# Shaping an antibody against the β-grasp domain of glutamine synthetase

An arginine at the end of a β-strand, met by both antibody chains, is the landmark of this site on the β-grasp domain of human glutamine synthetase.

Target sequence: EKVQAMYIWIDGTGEGLRCKTRTLDSEPKCVEELPEWNFDGSSTLQSEGSNSDMYLVPAAMFRDPFRKDPNKLVLCEVFKYNR

Starting Fv: VH: QITLKESGPTLVKPTQTLTLTCTFSGFSESFALIIVSWIRQPPGKALEWLALIISDDLKSNNPSLKSRLTVTKDTSKNQVVLTMTNMDPVDTATYYCARVDYYISFDYWGQGTLVTVSS VL: DIQMTQSPSSLSTSVGDRVTITCRASQGIRSHLAWYQQKPGKAPKLLIYEASTLQSGVASRFSGSGSGTDFTFTISSLQPEDVATYFCQQDYDSPWTFGQGTKLEIK

Co-folded model of the target and the binder:
């Protein structure tokens, strides 16, 4: 019933991959059902200045090759606080 | 169109380490987000999945070979490298790299390289 | 590990005939199964994914069906260029495993 969704994105260098896993209550059917997720952008080289909050927006959803189905791997775009 | 090419030695002696490189070209997405797998096929036998990588921190190996395999990805070169230690004649096979899609299917394959392990 | 068993091991039939190849998984894999064609000296080519979805650019005479443990691959009307070995592959759980192959020949 619970599903692990590993959100992945490219860091501020353009070449490093970062990931964070969250637990969902049920299996998402498509990428549009996945929630946005925020994080502190200063540790990932994704933001500058005094407001470091960043938002992960799901862009594509895969089955997770590192966990058993139905867990997901989610490719994300990263946006600044005010988008 | 997307092209994958395996390169490396074709003859290896028992106990030596094999290093194979897969070079990607012709793709439009960021290579950092492309999932790459290594698969081998002994002559006349079934395909065997070896390894999967999206980044150096997010990868997996076939458990039957885990201690012998290392896979790395160099996004600046569009390359994935397989290293396999302690080669044995039973490791003689054609080695392929392939791209993994949404369904963990191998939708694009390199042409393969035959690696022979013999003294 | 999930074992994939194909039947038959080899098959010889005539151009225009309907070809059926089966694949059985040792446990339920939902619809997480792909079919590949491999010609001698060549890399496998993906034909079908998710049991029944035809890969882009693949001829419509190829089809797949099934779910759970029992899967079927069909060529509706065999063409000369279809001589190859065909493999199923499960992508439900690691390690991803392949069937032993079915060698298809023309009489």
């Amino acid at each position: 019933e619970k599903v692990q969704a590993m959100y992945i994105w490219i860091d501020g260098t353009g070449e490093g991959l970062r990931c964070k896993t969250r637990t969902l209550d049920s299996e998402p059917k498509c990428v549009e059902e996945l929630p946005e997720w925020n994080f502190d952008g200063s540790s990932t080289l994704q933001s500058e200045g005094s407001n470091s909050d960043m938002y992960l927006v799901p862009a594509a959803m895969f089955r997770d090759p590192f966990r058993k189905d139905p867990n997901k791997l989610v490719l994300c775009e990263v946006f600044k606080y005010n988008r | 169109q997307i092209t994958l090419k395996e390169s490396g030695p074709t003859l290896v002696k028992p106990t030596q380490t094999l290093t194979l490189t897969c070079t990607f070209s012709g793709f439009s997405e960021s290579f950092a987000l492309i999932i790459v797998s290594w698969i081998r096929q002994p002559p006349g036998k079934a395909l065997e999945w070896l390894a999967l990588i999206i980044s150096d921190d997010l990868k997996s190996n076939n458990p039957s070979l885990k201690s012998r395999l290392t896979v790395t990805k160099d996004t600046s070169k569009n390359q994935v490298v397989l290293t396999m230690t302690n080669m044995d004649p039973v490791d003689t096979a054609t080695y392929y790299c392939a791209r993994v899609d949404y369904y963990i299917s191998f939708d694009y394959w390199g042409q393969g390289t035959l690696v022979t392990v013999s003294s | 590990d999930i074992q994939m068993t194909q039947s038959p091991s080899s098959l010889s039939t005539s151009v225009g005939d309907r070809v059926t190849i089966t694949c059985r998984a040792s446990q339920g894999i939902r619809s997480h199964l792909a079919w590949y064609q491999q010609k001698p000296g060549k890399a496998p080519k993906l034909l079908i994914y998710e049991a029944s979805t035809l890969q882009s650019g693949v001829a419509s005479r190829f089809s797949g069906s099934g779910s759970g443990t029992d899967f079927t691959f069909t060529i509706s009307s065999l063409q000369p260029e279809d001589v190859a070995t065909y493999f199923c592959q499960q992508d439900y759980d690691s390690p991803w495993t392949f069937g032993q192959g079915t060698k298809l020949e023309i009489k």

Numbering is sequential along each chain; H: and L: mark the heavy and light chains, and target residues have no prefix. The arginine, R63, forms salt bridges with L:E50 and L:D91. The heavy chain covers a hydrophobic surface that includes I10, L17, F62, P65 and F66, while the light chain reaches the charged loop residues E27, K68 and D69. All structures and binding effects here come from computation rather than experiment.

## Candidate 1: H:K59Y and L:H32S

H:K59 in CDR-H2 only grazes F66, whereas L:H32 in CDR-L1 rests against R63 and D69 and hydrogen-bonds to the latter. The pair of edits is predicted to be neutral, so the starting design remains the current lead. Serine hydrogen-bonds to both target residues, and L:Y92 gains a backbone hydrogen bond to R63 as H:Y103 loses its own, plausibly an even trade.

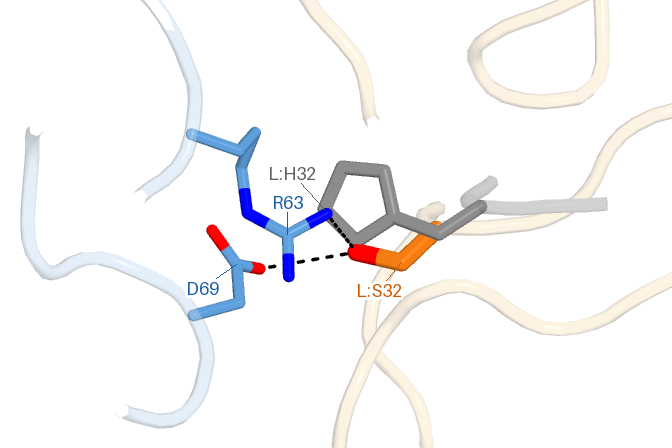
L:H32S beside R63 and D69, with the old side chain gray, the new one orange and target residues blue. Only one of the repeated predictions is pictured each time, with dashes for its possible hydrogen bonds; the text counts only contacts that most of the models share.

## Candidate 2: H:I54L and L:D93V

H:I54 in CDR-H2 contacts L17 and F66, and L:D93 in CDR-L3 lies against K68. This candidate is computed to be unfavorable and is dropped. Both new side chains keep those partners, but H:A32 leaves I10, H:S55 leaves L17, and H:Y103 loses its bond to R63. The loops may have shifted, though neither edit can be singled out.

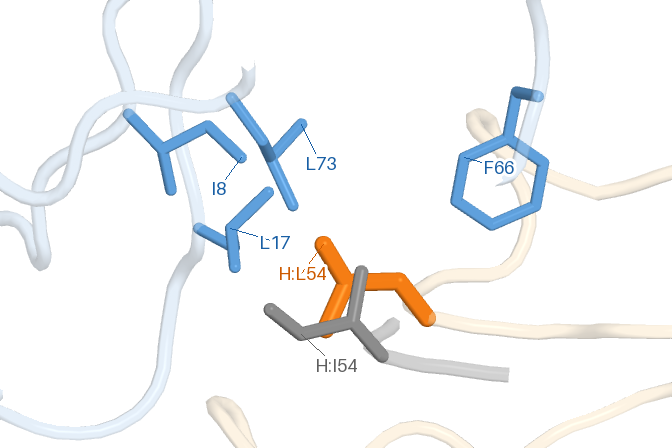
H:I54L among I8, L17, F66 and L73.

## Candidate 3: H:Y102P, H:I104H and L:R30K

In CDR-H3, H:Y102 covers A60 and F62, and H:I104 sits against R63 and P65. L:R30 in CDR-L1 pairs with E27 and D69. The predicted effect is neutral, leaving the current lead in place. Proline retains F62 and bonds backbone to backbone with R63, while histidine preserves the packing and hydrogen-bonds to R63's backbone. Lysine reaches only D69, so gains and losses may cancel.

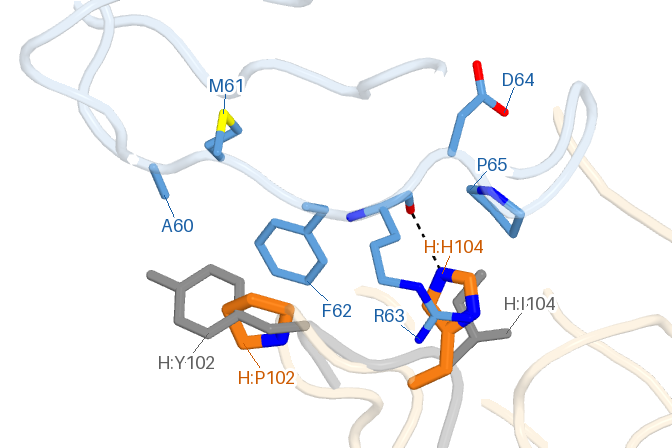
H:Y102P and H:I104H along the target stretch from A60 to P65.

## Candidate 4: H:S60I and H:I104D

H:S60 in CDR-H2 touches F66, and H:I104 leans on R63 and P65. Together these edits are predicted to be strongly deleterious, and neither is kept. The model finds no reliable placement for the antibody, so there are no new contacts to read. Burying a carboxylate against P65 could be costly even with an arginine nearby, but H:S60I may also contribute.

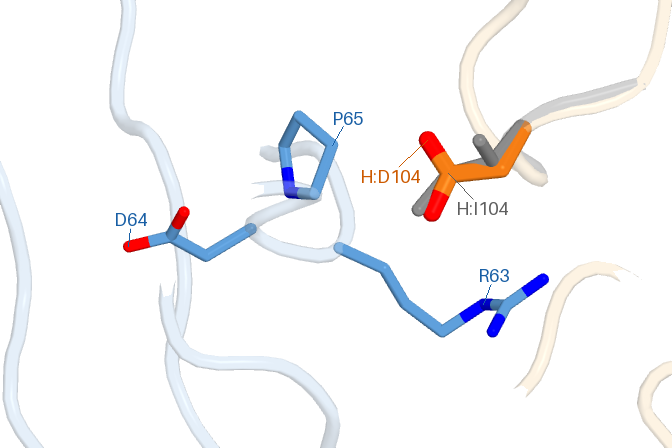
H:I104D with R63, D64 and P65.

## Candidate 5: H:S60E, H:I104L and L:D91N

H:S60 meets F66, H:I104 meets R63 and P65, and L:D91 in CDR-L3 holds R63 through a salt bridge and a backbone hydrogen bond. Computed to be favorable, this combination becomes the current lead. Glutamate and leucine keep the same neighbors, and asparagine retains the backbone bond while replacing the salt bridge with a hydrogen bond. H:I54 loses L17. Leucine may fit its niche more comfortably, but the contacts do not explain the gain.

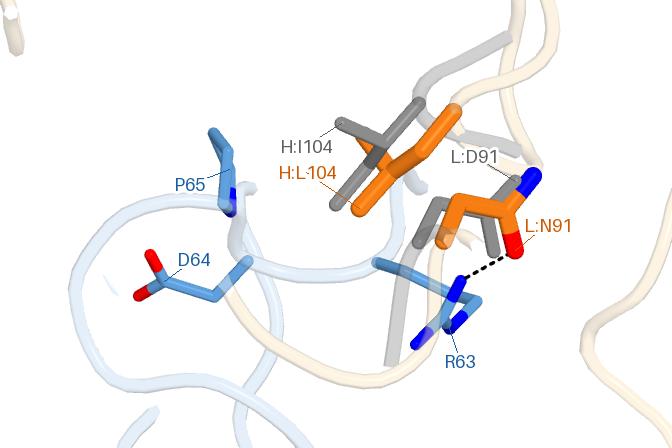
H:I104L and L:D91N around R63, D64 and P65.

## Candidate 6: H:K59L, L:R30Y and L:H32D

H:K59 skims F66, L:R30 now pairs with D69 alone, and L:H32 contacts R63 and hydrogen-bonds to D69. The set is predicted to be deleterious and is discarded. Leucine stays peripheral, and tyrosine finds no lasting partner. Aspartate forms a salt bridge with R63 but also sits close to D69. The likely cost is that D69 loses its positive partner and acquires a negative neighbor.

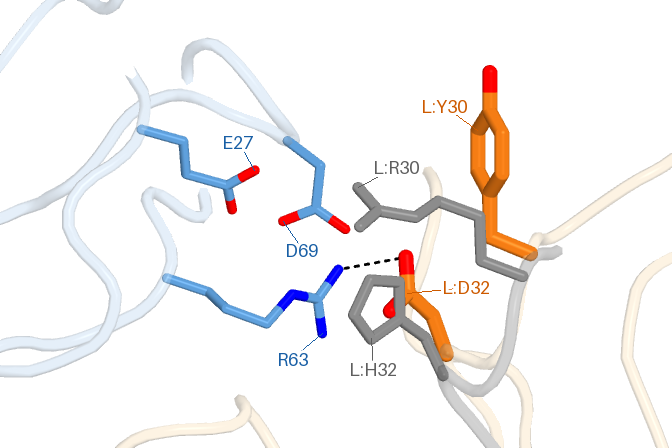
L:H32D and L:R30Y with E27, R63 and D69.

## Candidate 7: H:L33F and H:Y102Q

H:L33 in CDR-H1 lies on I10 and L75. H:Y102 covers A60 and F62 and, in the current lead, shares a backbone hydrogen bond with R63. The edits are predicted to be beneficial, and both are carried forward. Phenylalanine spreads across I8, W9, I10, L17 and L75, while glutamine gives up A60 but keeps F62 and the backbone bond. Fuller coverage of the hydrophobic strands is a possible explanation, although the ring is not tested alone.

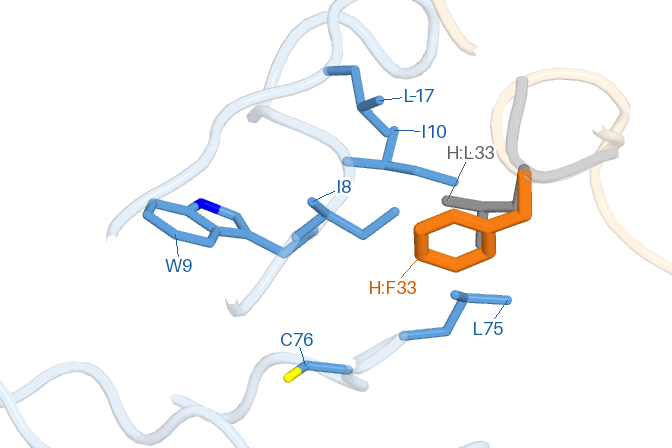
H:L33F with I8, W9, I10, L17, L75 and C76.

## Candidate 8: H:I54L, H:V100I and L:N91D

H:I54 now touches F66 and L73, H:V100 in CDR-H3 brushes F62, and L:N91 hydrogen-bonds to R63. The computed result is neutral, and the current lead stands. Leucine exchanges L73 for L17, isoleucine remains marginal, and aspartate restores the salt bridge to R63. Elsewhere, L:D93 loses a salt bridge with K68 and H:E60 leaves F66, which may offset any gain.

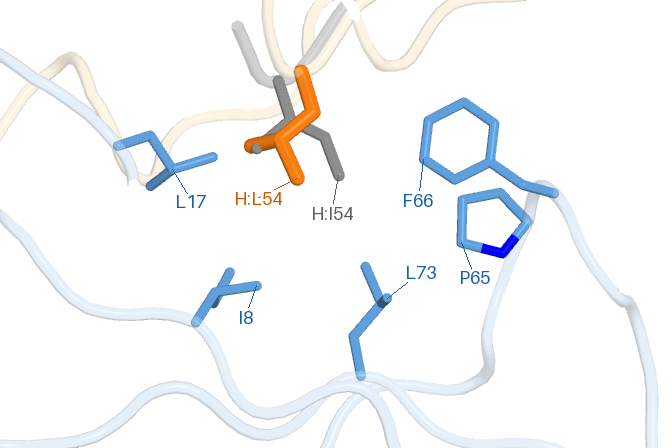
H:I54L with I8, L17, P65, F66 and L73.

## Candidate 9: H:A32L and H:I54L

The small H:A32 in CDR-H1 reaches only I10, and H:I54 rests on F66 and L73. This pair is predicted to be slightly beneficial and gives the new current lead. H:L32 extends from I10 to E15, G16 and L17, and H:L54 settles on L17 and F66. The extra coverage around L17 probably helps, though contacts also shift elsewhere: L:R30 regains E27, while L:D93 loses its bridge to K68.

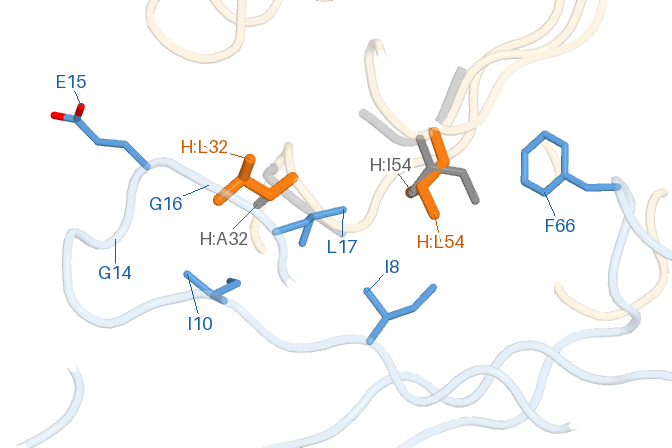
H:I54L and H:A32L with I8, I10, G14 through L17, and F66.

## Candidate 10: L:S31K and L:N91D

L:S31 in CDR-L1 has no persistent target contact, while L:N91 hydrogen-bonds to R63. The change is computed to be neutral and is not adopted. Lysine finds no partner either, and aspartate again forms a salt bridge with R63. A neutral amide seems to serve about as well here, perhaps because removing water from a carboxylate offsets the attraction.

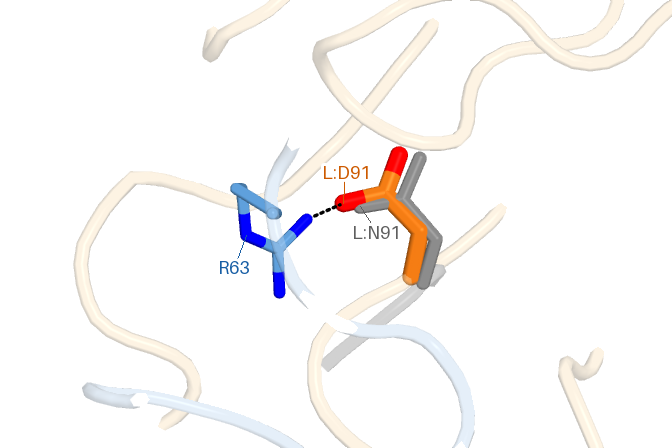
L:N91D next to R63.

## Candidate 11: L:N91D and L:D93Y

Within CDR-L3, L:N91 engages R63, and L:D93 now makes only glancing contact with K68. The prediction is neutral, so the current lead is unchanged. Tyrosine makes no stable contact. R63 gains salt bridges with L:D91 and L:E50, but L:R30 loses E27 and D69, and L:S94 loses its hydrogen bond to K68. The polar interactions appear to be redistributed without net gain.

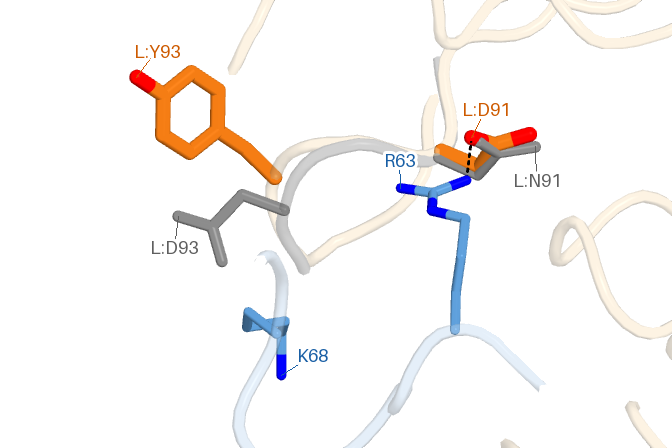
L:N91D and L:D93Y with R63 and K68.

## Candidate 12: H:Q102D and H:Y103E

H:Q102 lies against F62 and hydrogen-bonds to the backbone of M61, and both it and H:Y103 make backbone hydrogen bonds to R63. The acidic pair is predicted to be neutral and is set aside. The M61 bond disappears, but the F62 contact and the bonds to R63 survive. These positions probably tolerate substitution because they work largely through the main chain.

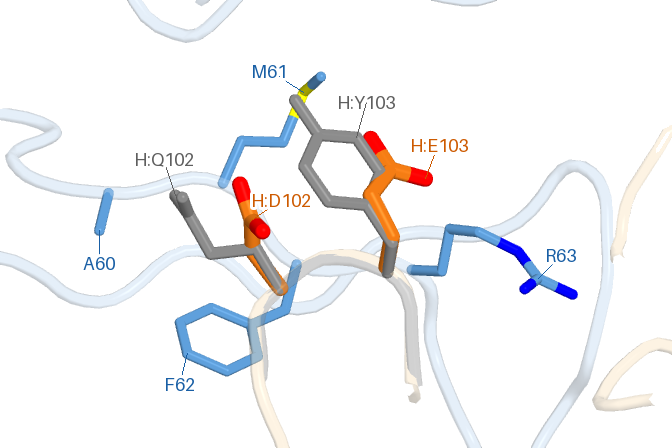
H:Q102D and H:Y103E beside A60, M61, F62 and R63.

## Candidate 13: H:F33L, H:Q102E and L:S94L

H:F33 spans the hydrophobic strands, H:Q102 contacts M61 through R63, and L:S94 in CDR-L3 hydrogen-bonds to K68. Overall the edits are computed to be neutral, and the current lead stays. H:L33 retreats to I10 and L75, glutamate lies against M61 and F62 with the backbone bond intact, and L:L94 just brushes P65. Either other contacts compensate for the missing ring, or it matters less than its footprint suggests.

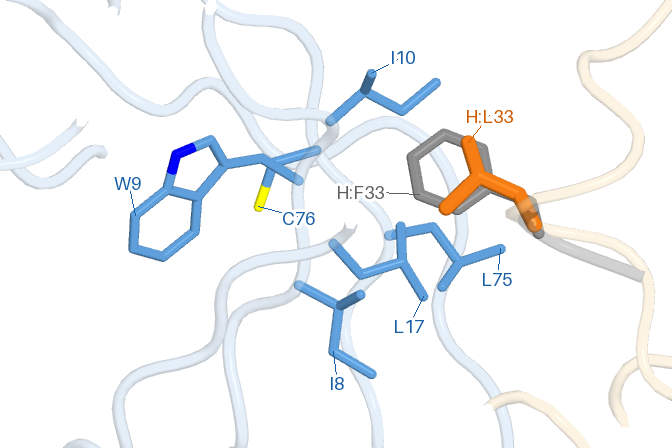
H:F33L with I8, W9, I10, L17, L75 and C76.

## Candidate 14: H:L32T and L:S94E

H:L32 covers I10 and E15 through L17, and L:S94 bonds to K68. This candidate is predicted to be neutral and is not retained. Threonine keeps I10 and L17, suggesting that these matter more than the loop contacts. Glutamate rests against K68 without forming a salt bridge, and H:E60 loses its own bridge to that lysine.

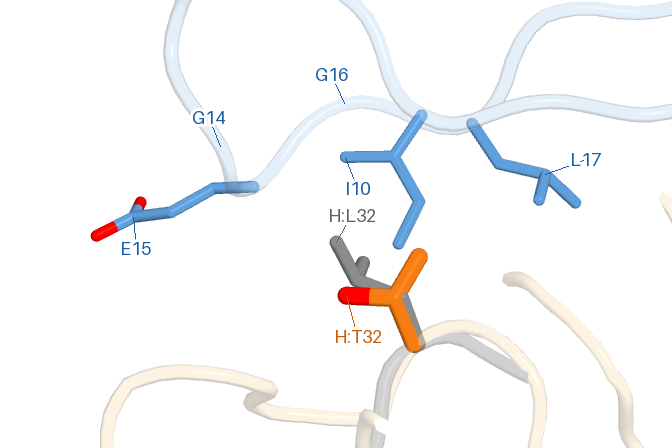
H:L32T with I10, G14, E15, G16 and L17.

## What this target wants from a binder

The best design overall is candidate 9, computed to be far more favorable than the start. It carries H:A32L, H:L33F, H:I54L, H:S60E, H:Y102Q, H:I104L and L:D91N, and its interface is predicted with confidence.

Final Fv: VH: QITLKESGPTLVKPTQTLTLTCTFSGFSESFLFIIVSWIRQPPGKALEWLALILSDDLKENNPSLKSRLTVTKDTSKNQVVLTMTNMDPVDTATYYCARVDQYLSFDYWGQGTLVTVSS VL: DIQMTQSPSSLSTSVGDRVTITCRASQGIRSHLAWYQQKPGKAPKLLIYEASTLQSGVASRFSGSGSGTDFTFTISSLQPEDVATYFCQQNYDSPWTFGQGTKLEIK

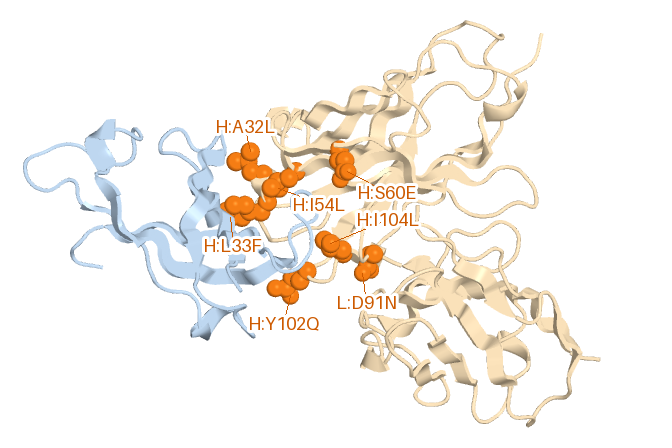
The whole final complex, with the target pale blue, the binder pale orange and side chains that differ from the start as orange spheres.

The predictions favor broad hydrophobic coverage from the heavy chain. H:L32 and H:F33 cover the strands around I10 and L17, although threonine and leucine, respectively, are tolerated alongside other edits. H:I35 meets F62, while H:L52, H:L54, H:L58, H:L104 and L:W96 surround P65 and F66.

Around R63, they favor backbone hydrogen bonds from heavy positions 102 and 103, where side chains can vary, and either asparagine or aspartate at light position 91. The charged rim takes complementary partners: L:R30 and L:H32 for D69, and H:E60 and the replaceable L:S94 for K68.

The predictions disfavor aspartate at heavy 104 combined with isoleucine at heavy 60, and an acid at light 32 combined with loss of the positive charge at light 30. Valine at light 93 also deserves caution, though it appears only together with H:I54L.